# Fitting a nanobody to a DUF424 protein

Near the end of the target's chain, a phenylalanine sits on a β-strand and offers its flat, hydrophobic ring to a binder. The target is a DUF424-containing protein from a mine drainage metagenome, and the sequence used here may be just one domain of it. The binder is a 122-residue nanobody. All structures and binding outcomes here are computational estimates, and none has been measured.

Target: MAPDPVEPDLGYVMRVHRVRAEFLVAACDAELLGRDLPVGTAGRTVKVTPEFYGERRVTRDELLWALQRATIANLLGARTLRLAQEGGFVDPTDAGDLGGVPHAEIFAMLG

Starting nanobody: EVQLQASGGGLVQAGGSLRLSCAASGSILSVHVWAWYRQSPGKERELVAKSNSGGTIYADSVKGRFTISNDAAKNTVDLQMNSLKPEDTAVYYCNALVLIIEDGELIPYSVWGQGTQVTVSS

Folding the sequences together gives this model.
């Protein structure tokens, strides 16, 4: 017997940014919030903040629903990328990394 | 602060080619979207092409003739325009949705370059 849903999976955070014509969905594995990631050359870092990636925990269904509406997505973390790949939003061969963490920027096809 | 610098416009005969270039300067973590827009006198600014790592979109009027490409290491975007027609005459603008780091925080915003005139004579 498959397990009953007892509680939504809340392993993600997400925030929507509206910039001109773009509906940018920023999402990451919730456990990444607060980390400092090395970027570029030595000494430069970026913090994974709720101001960009969101503070409210969201379910996998909520994230997938948002990705269907996004014009751009910025996705960080292995769990987030795997979900997006399973949903058909990102080609596994196009995923990169940000400071050693799986990362993808995707561009939704219009129409 | 990010600035976009466009170049490559000019006068060309119909059937000819031009390559527009646009370079971003400033402290940029990444460019989420590169775009080229154009505006003819008396008309609304229209999208010509959009691109990032996930794909490319072209206006129907330029498909097969124009190619957008970018160099992430240099933070540049180009628009190769082939088989130019008089109706391609316009001021072309580059645009980027950039992600910067400010006080350790990621900030997305849209930035525009100055226009560059493209004139296609018959």
């Amino acid at each position: 017997m498959a397990p009953d849903p007892v509680e939504p999976d809340l392993g993600y955070v997400m925030r929507v940014h509206r910039v001109r014509a773009e509906f940018l969905v920023a999402a990451c594995d919730a456990e990444l919030l607060g980390r400092d990631l090395p970027v570029g050359t030595a000494g430069r870092t970026v913090k994974v903040t709720p101001e960009f990636y969101g503070e409210r925990r969201v379910t996998r269904d909520e994230l997938l629903w948002a990705l269907q509406r996004a014009t751009i997505a910025n996705l960080l973390g292995a769990r987030t990328l795997r979900l997006a790949q399973e949903g058909g939003f990102v080609d596994p061969t196009d995923a990169g990394d940000l400071g050693g963490v799986p990362h993808a920027e995707i561009f939704a096809m219009l129409g | 602060e990010v600035q976009l610098q466009a170049s490559g416009g000019g006068l060309v005969q119909a059937g000819g080619s031009l390559r527009l270039s646009c370079a971003a300067s400033g402290s940029i973590l990444s460019v989420h979207v590169w775009a080229w827009y154009r505006q003819s006198p008396g008309k609304e600014r229209e999208l010509v092409a959009k691109s990032n790592s996930g794909g490319t979109i072209y206006a129907d009027s330029v498909k097969g003739r124009f190619t957008i490409s970018n160099d992430a290491a240099k933070n540049t975007v180009d628009l190769q325009m082939n088989s130019l027609k008089p109706e391609d005459t316009a001021v072309y603008y580059c645009n980027a949705l950039v992600l910067i780091i400010e006080d350790g925080e990621l900030i997305p915003y849209s930035v525009w370059g100055q226009g560059t005139q493209v004139t296609v004579s018959s």

Numbering runs sequentially along each chain, not by an antibody scheme. That phenylalanine is the target's F107, and the nanobody meets it with CDR2. CDR1 lies over the target's V39, I72 and E105, while CDR3 reaches from V19 across to F52 and K47. Edits always refer to the nanobody, and each variant is compared with the reference, the best design up to that point.

## The V19 and F107 patches

L97Q changes a CDR3 leucine that rests against the target's V19 and E22. Predicted affinity falls sharply, and the variant has no reliable docked position. Glutamine is similar in size but ends in a polar amide, so this spot probably needs a hydrophobic side chain, even with a glutamate nearby.

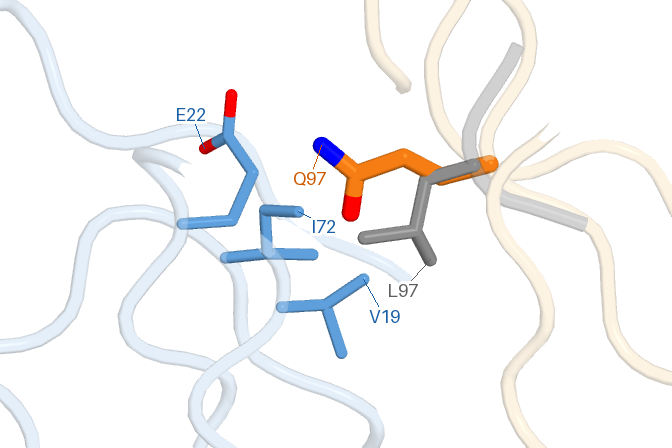
L97Q, overlaid on the earlier design's pose near target V19, E22 and I72, with the old side chain gray, the new one orange and target residues blue. Each close-up shows one of several predicted models, with close polar atoms joined by dashes; some don't hold up in repeat predictions, and the text doesn't count them.

In CDR2, N52W replaces an asparagine lying against the target's F107. The modelled interface deteriorates, and the placement of the nanobody becomes uncertain. Pairing aromatic rings can be favorable, but tryptophan may simply be too bulky here. The starting design remains the reference.

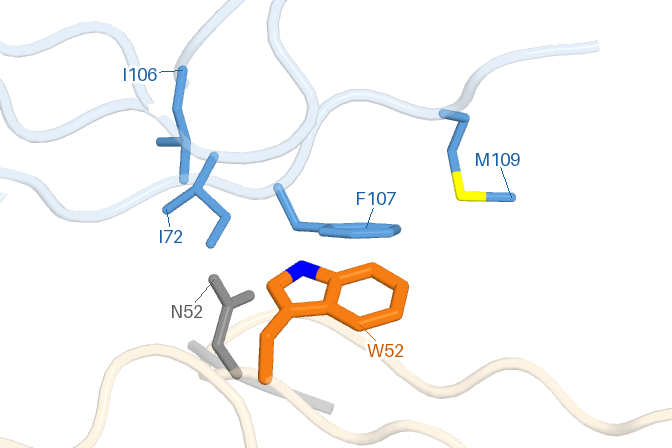
N52W beside target I72, I106, F107 and M109.

## CDR1 and the flanking loops

L29F and V33I arrive together in CDR1, where L29 touches the target's V39 and V33 touches its I72. The pair is predicted to boost binding and becomes the reference. F29 keeps V39 and reaches the target's L98 and H103, while I33 adds the target's E22. In CDR3, P108 gains target V19, and I101 loses target V46. Larger hydrophobic side chains plausibly fill spare room, though the credit cannot be divided between the edits.

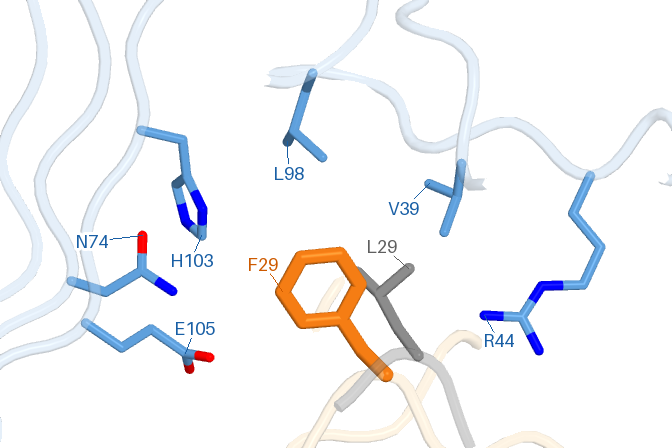
L29F among target V39, R44, N74, L98, H103 and E105.

I57T alters a CDR2 contact with the target's L110, and its partner G104L replaces a CDR3 glycine that hydrogen-bonds, backbone to backbone, with the target's K47. Together they are expected to reduce affinity greatly, and no convincing complex emerges. Glycine allows backbone angles that leucine resists, so the loop may lose its shape. The smaller, more polar threonine could also contribute.

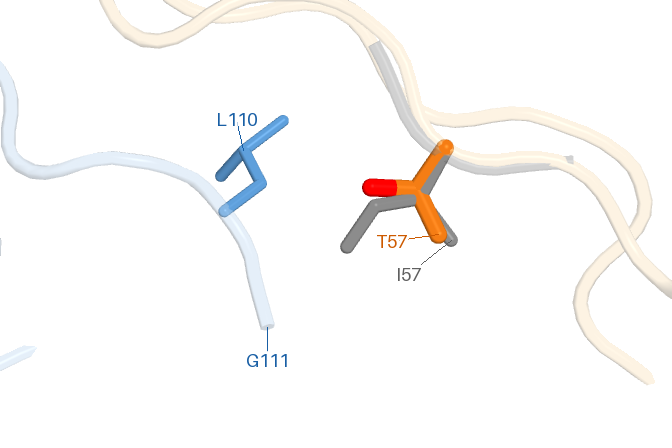
I57T, overlaid on the earlier design's pose near target L110 and G111.

H32L edits a CDR1 histidine that touches the target's L24, I72 and F107 and hydrogen-bonds to its E105. The modelled interface improves, and L32 is carried forward. Leucine keeps only the contacts with I72 and F107. Since those neighbors are hydrophobic, a matching side chain seems to be worth more here than the hydrogen bond, which a polar group must give up water to form.

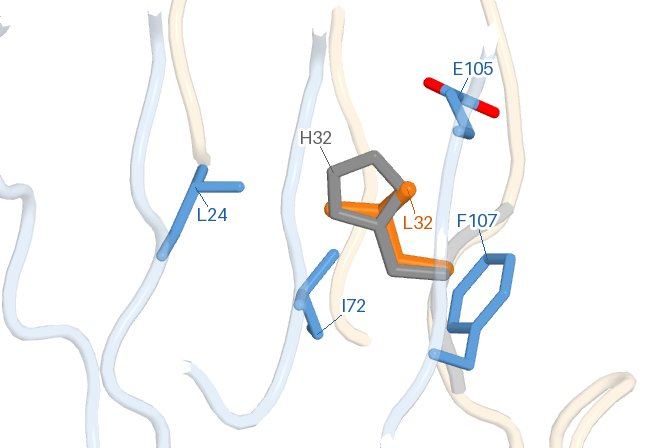
H32L with target L24, I72, E105 and F107.

## CDR3 along V46 and V39

G104M revisits the glycine bonded to the target's K47, while L106A shortens a leucine nestled against the target's V46, F52 and Y53. Predicted affinity drops steeply, and the nanobody finds no dependable pose. Either edit could be responsible, since one restricts the backbone and the other strips carbon from a hydrophobic cluster.

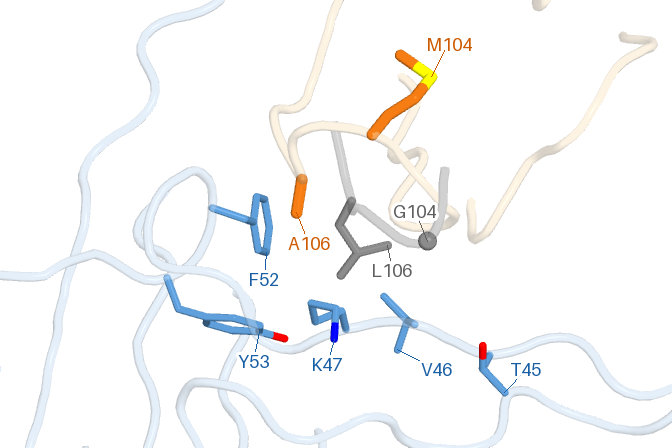
L106A and G104M, overlaid on the earlier design's pose near target T45, V46, K47, F52 and Y53.

I101F enlarges a CDR3 residue that only grazes the target's V39, R44 and T45. It comes with S110G, which removes a serine hydrogen-bonded to the target's R20. This variant is predicted to diminish binding. F101 settles against target V39, R44 and V46, but G110 hardly reaches R20. The nanobody's W112 also loses that arginine, although its N95 gains a hydrogen bond to it. Losses around R20 may outweigh the new packing, or the ring itself may fit poorly.

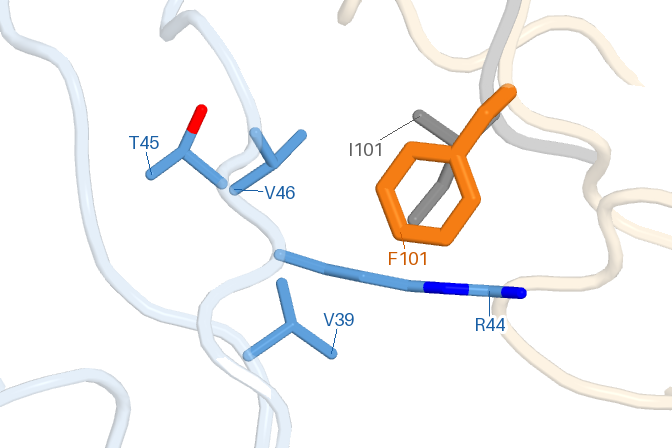
I101F beside target V39, R44, T45 and V46.

I101A, on its own, trims the same isoleucine at the edge of the target's V39, R44 and T45. The modelled interface deteriorates badly. Alanine makes no lasting target contact, and elsewhere F29 loses target H103 and N52 loses target L110. The isoleucine's light contacts hardly explain so large an effect, but it may help hold the loops in position.

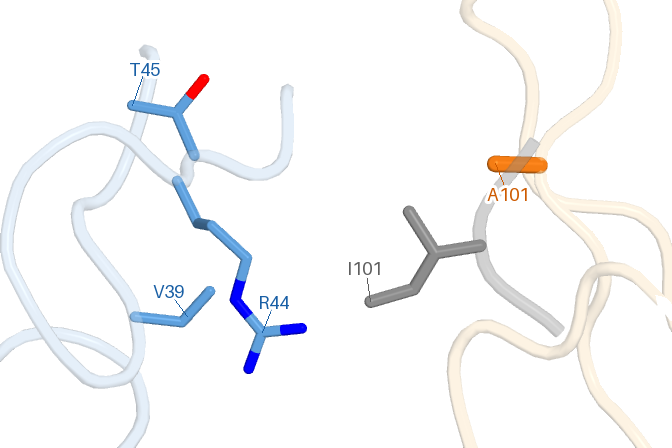
I101A with target V39, R44 and T45.

## The target's tail and F52

I57Y puts an aromatic ring in CDR2, where isoleucine touches the target's terminal L110 and G111. Predicted affinity is essentially unchanged, and the reference stays. Tyrosine keeps G111 but not L110. The end of a chain is often mobile, which may let it accommodate a larger neighbor without rewarding it.

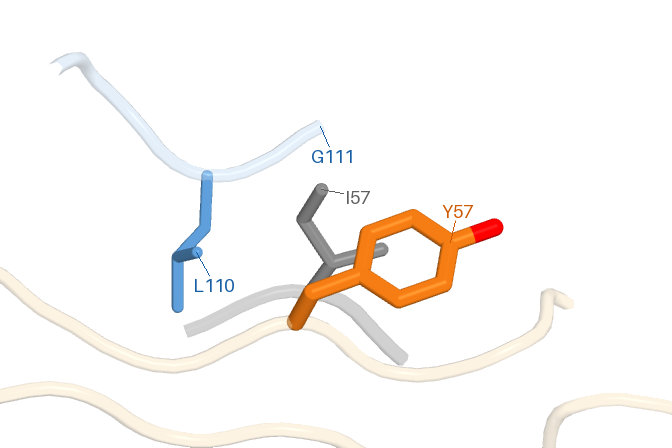
I57Y next to target L110 and G111.

L99A cuts back a CDR3 leucine that leans on the target's F52. It is expected to reduce affinity severely, and the complex can no longer be modelled with confidence. A methyl group probably cannot cover the ring as leucine does, leaving a gap beneath the loop.

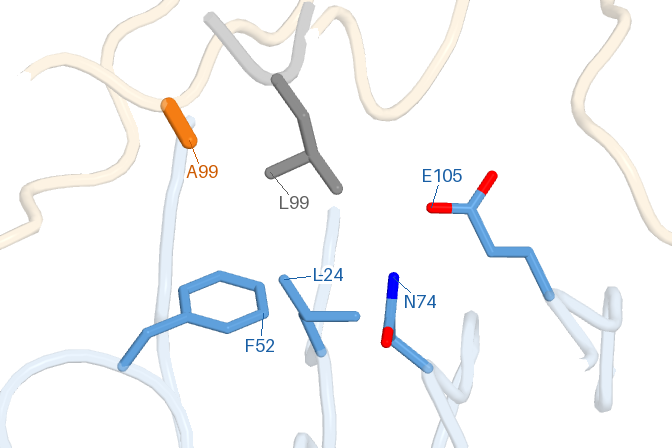
L99A near target L24, F52, N74 and E105.

## CDR1 at L98 and I72

F29Y adds a hydroxyl to the ring that contacts the target's V39, L98 and H103. Predicted affinity falls. Tyrosine retains only V39, which suggests that the space toward L98 and H103 suits a nonpolar ring edge and has little room for an extra polar group.

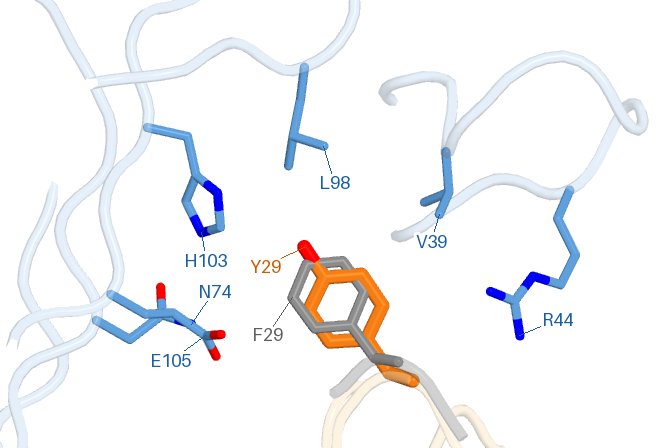
F29Y among target V39, R44, N74, L98, H103 and E105.

I33A shrinks the side chain that meets the target's E22 and I72, and the edit is predicted to diminish binding. Alanine holds neither contact, and the nanobody's P108 loses target V19. Its Y37 and N95 gain hydrogen bonds to target R20, but these apparently do not make up for the missing packing. The reference keeps I33.

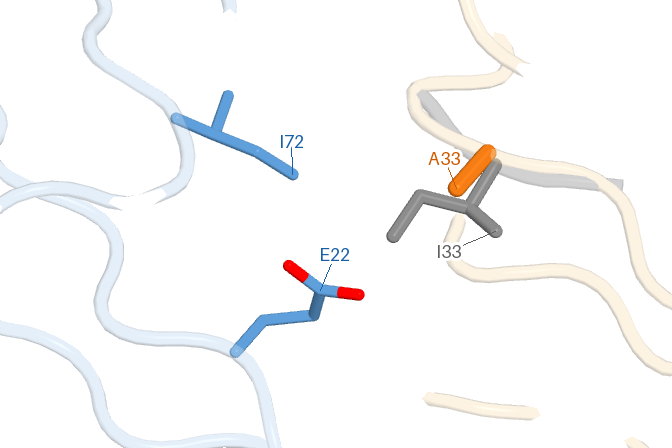
I33A with target E22 and I72.

## Loop shape around F52 and F107

G55V replaces a CDR2 glycine that brushes the target's L110, and L99P replaces the leucine on the target's F52. The modelled interface deteriorates drastically, with no trustworthy pose. Both edits constrain the backbone, and proline also removes an amide hydrogen. Given the result with L99A, losing the leucine could be enough, though G55V may add to the damage.

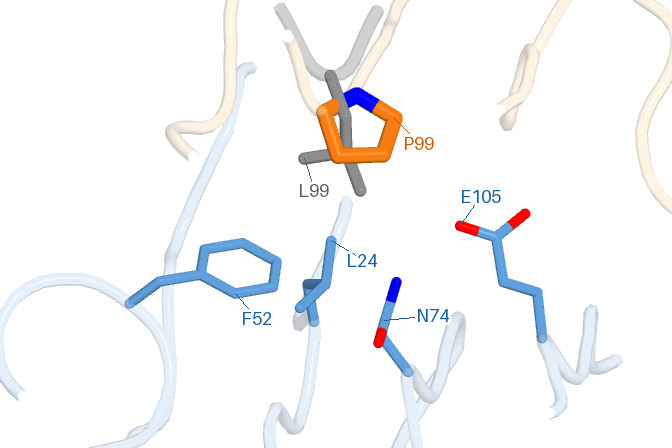
L99P near target L24, F52, N74 and E105.

S51R and N52G change adjacent CDR2 residues. S51 skims the target's L110, while N52 lies against its F107 and L110. The combination is expected to reduce affinity. Arginine finds no stable partner on the target, and glycine scarcely meets F107. The nanobody's I33 picks up F107, but its I57 loses L110. Removing the asparagine may loosen this patch, and the long, charged arginine may disturb the loop.

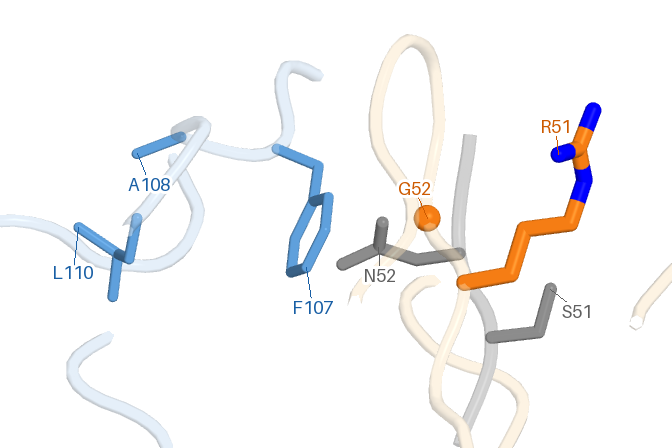
N52G and S51R beside target F107, A108 and L110.

## The H17 patch and the turn of CDR2

D103S changes a CDR3 aspartate with no persistent target contact, and P108V changes a proline resting on the target's H17, V19 and F52. Predicted affinity holds about level, so neither edit is kept at this point. Serine also stays clear of the target, valine keeps the proline's partners, and the nanobody's Y37 and N95 gain hydrogen bonds to target R20. Valine looks like a fair substitute, being similarly compact and nonpolar.

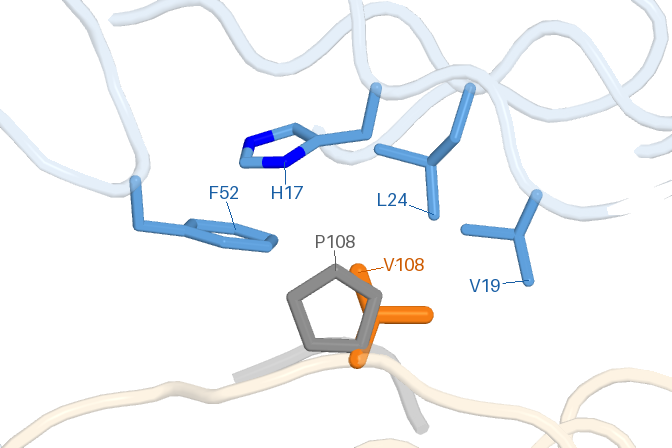
P108V with target H17, V19, L24 and F52.

P108V appears again, replacing the proline on target H17, V19 and F52, now alongside G54V. That CDR2 glycine lightly touches the target's stretch from F107 to L110. This pair is expected to enhance affinity, and both edits enter the reference. V54 sits against F107, while V108 keeps H17 and F52. The nanobody's N52 gains a hydrogen bond to the backbone of target A108, and its Y37 gains one to target R20. Added cover for F107 is a likely explanation, given the previous variant, but G54V is never tested alone.

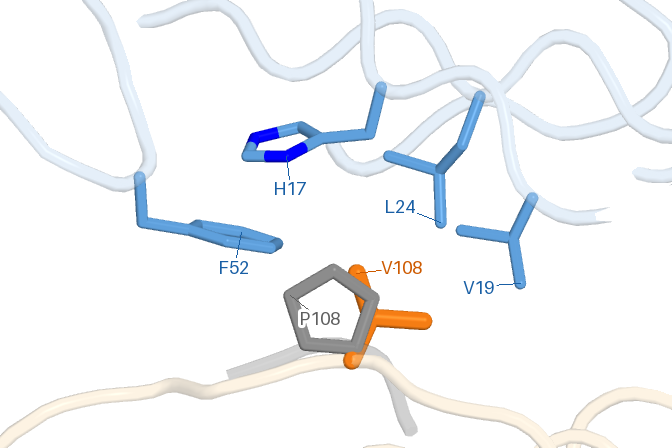
P108V near target H17, V19, L24 and F52.

## Packing and polarity near I72, R44 and E105

L32I reshapes the CDR1 leucine on the target's I72 and F107, while I101T makes a polar residue of the isoleucine that now rests on the target's V39. The modelled interface deteriorates markedly. I32 keeps the leucine's partners, but neighboring I33 loses I72, and T101 trades V39 for a hydrogen bond to target R44. Reduced hydrophobic bulk at position 101 would fit the I101A result, although the shifted branch at position 32 may also interfere.

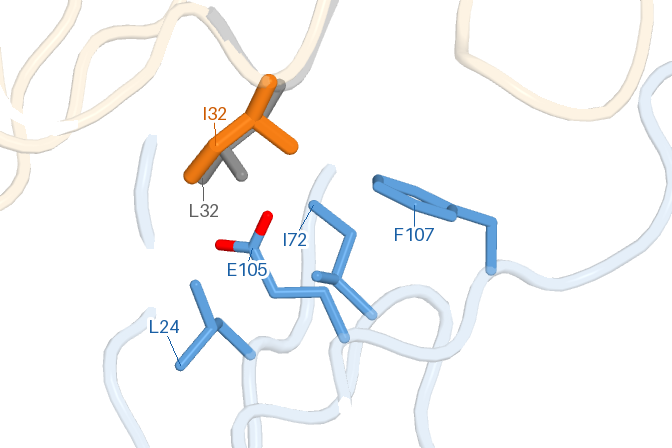
L32I with target L24, I72, E105 and F107.

F29D puts a negative charge in place of the ring that touches the target's V39, L98 and H103. Predicted affinity declines. Aspartate abandons those residues and forms a salt bridge with target R44. Elsewhere, I101 gains target R44 and V46, and I57 gains target G111. A salt bridge at the surface competes with water and probably cannot repay the loss of the ring's packing.

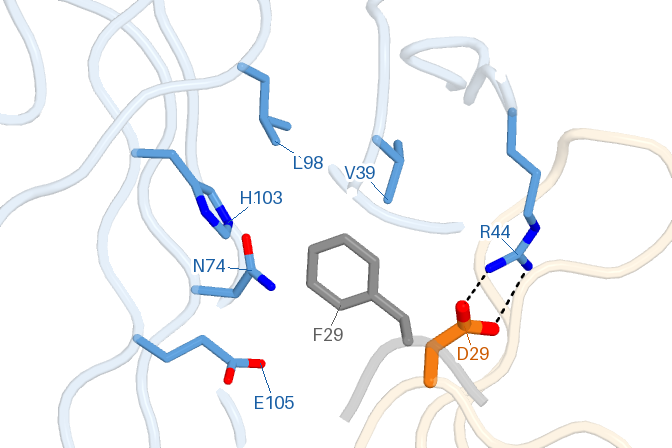
F29D among target V39, R44, N74, L98, H103 and E105.

S30T adds a methyl to the CDR1 serine that hydrogen-bonds to the target's E105. With it, N52Y replaces the asparagine that touches target F107 and L110 and bonds to the backbone of target A108. The pair is predicted to diminish binding substantially. T30 has no consistent contact, and Y52 only skims target A108, M109 and L110. The nanobody's I28 gains target R44, but F29 loses its whole patch. Crowding at position 52 would echo N52W, though threonine could also displace CDR1.

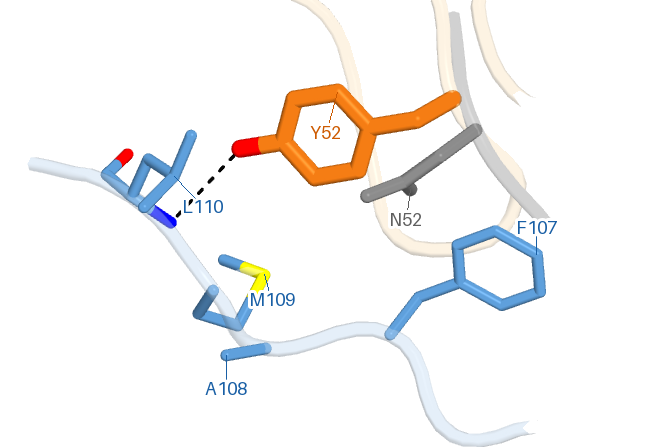
N52Y beside target F107, A108, M109 and L110.

## What this target wants

The best design carries L29F, H32L, V33I, G54V and P108V. Its modelled interface is confident and far better than that of the starting nanobody.

Final sequence: EVQLQASGGGLVQAGGSLRLSCAASGSIFSVLIWAWYRQSPGKERELVAKSNSVGTIYADSVKGRFTISNDAAKNTVDLQMNSLKPEDTAVYYCNALVLIIEDGELIVYSVWGQGTQVTVSS

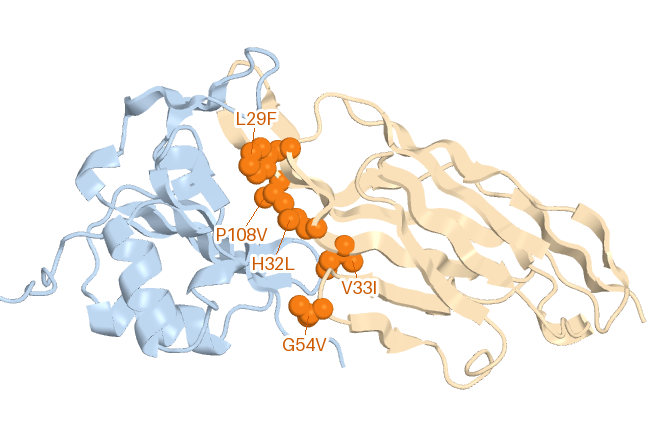
The whole final complex, with the target pale blue, the nanobody pale orange and side chains that differ from the start as orange spheres.

The predictions favor well-fitted hydrophobic side chains. In CDR1, that means phenylalanine at position 29 against the target's V39, L98 and H103, with leucine at 32 and isoleucine at 33 around its I72. In CDR2, they favor asparagine at 52, compact and able to bond to the target's backbone, and probably valine at 54 against target F107.

In CDR3, the models depend heavily on L97 against target V19 and E22, L99 against target F52, and I101 near target V39. The nanobody's G104, bonded to target K47, and L106, on target V46, F52 and Y53, also look worth keeping, though they are changed only in paired edits. There is more freedom at nanobody position 57, which accepts tyrosine, and apparently at 103 and 108, which accept serine and valine together.

The best design also retains polar contacts from K50 to target E22, S30 to target E105, and Y37 to target R20. Even so, the predictions argue against giving up hydrophobic packing for a new hydrogen bond or salt bridge. They likewise disfavor trimming positions 33, 99 or 101 to alanine, adding polarity at 29 or 97, and placing a large ring at the nanobody's position 52.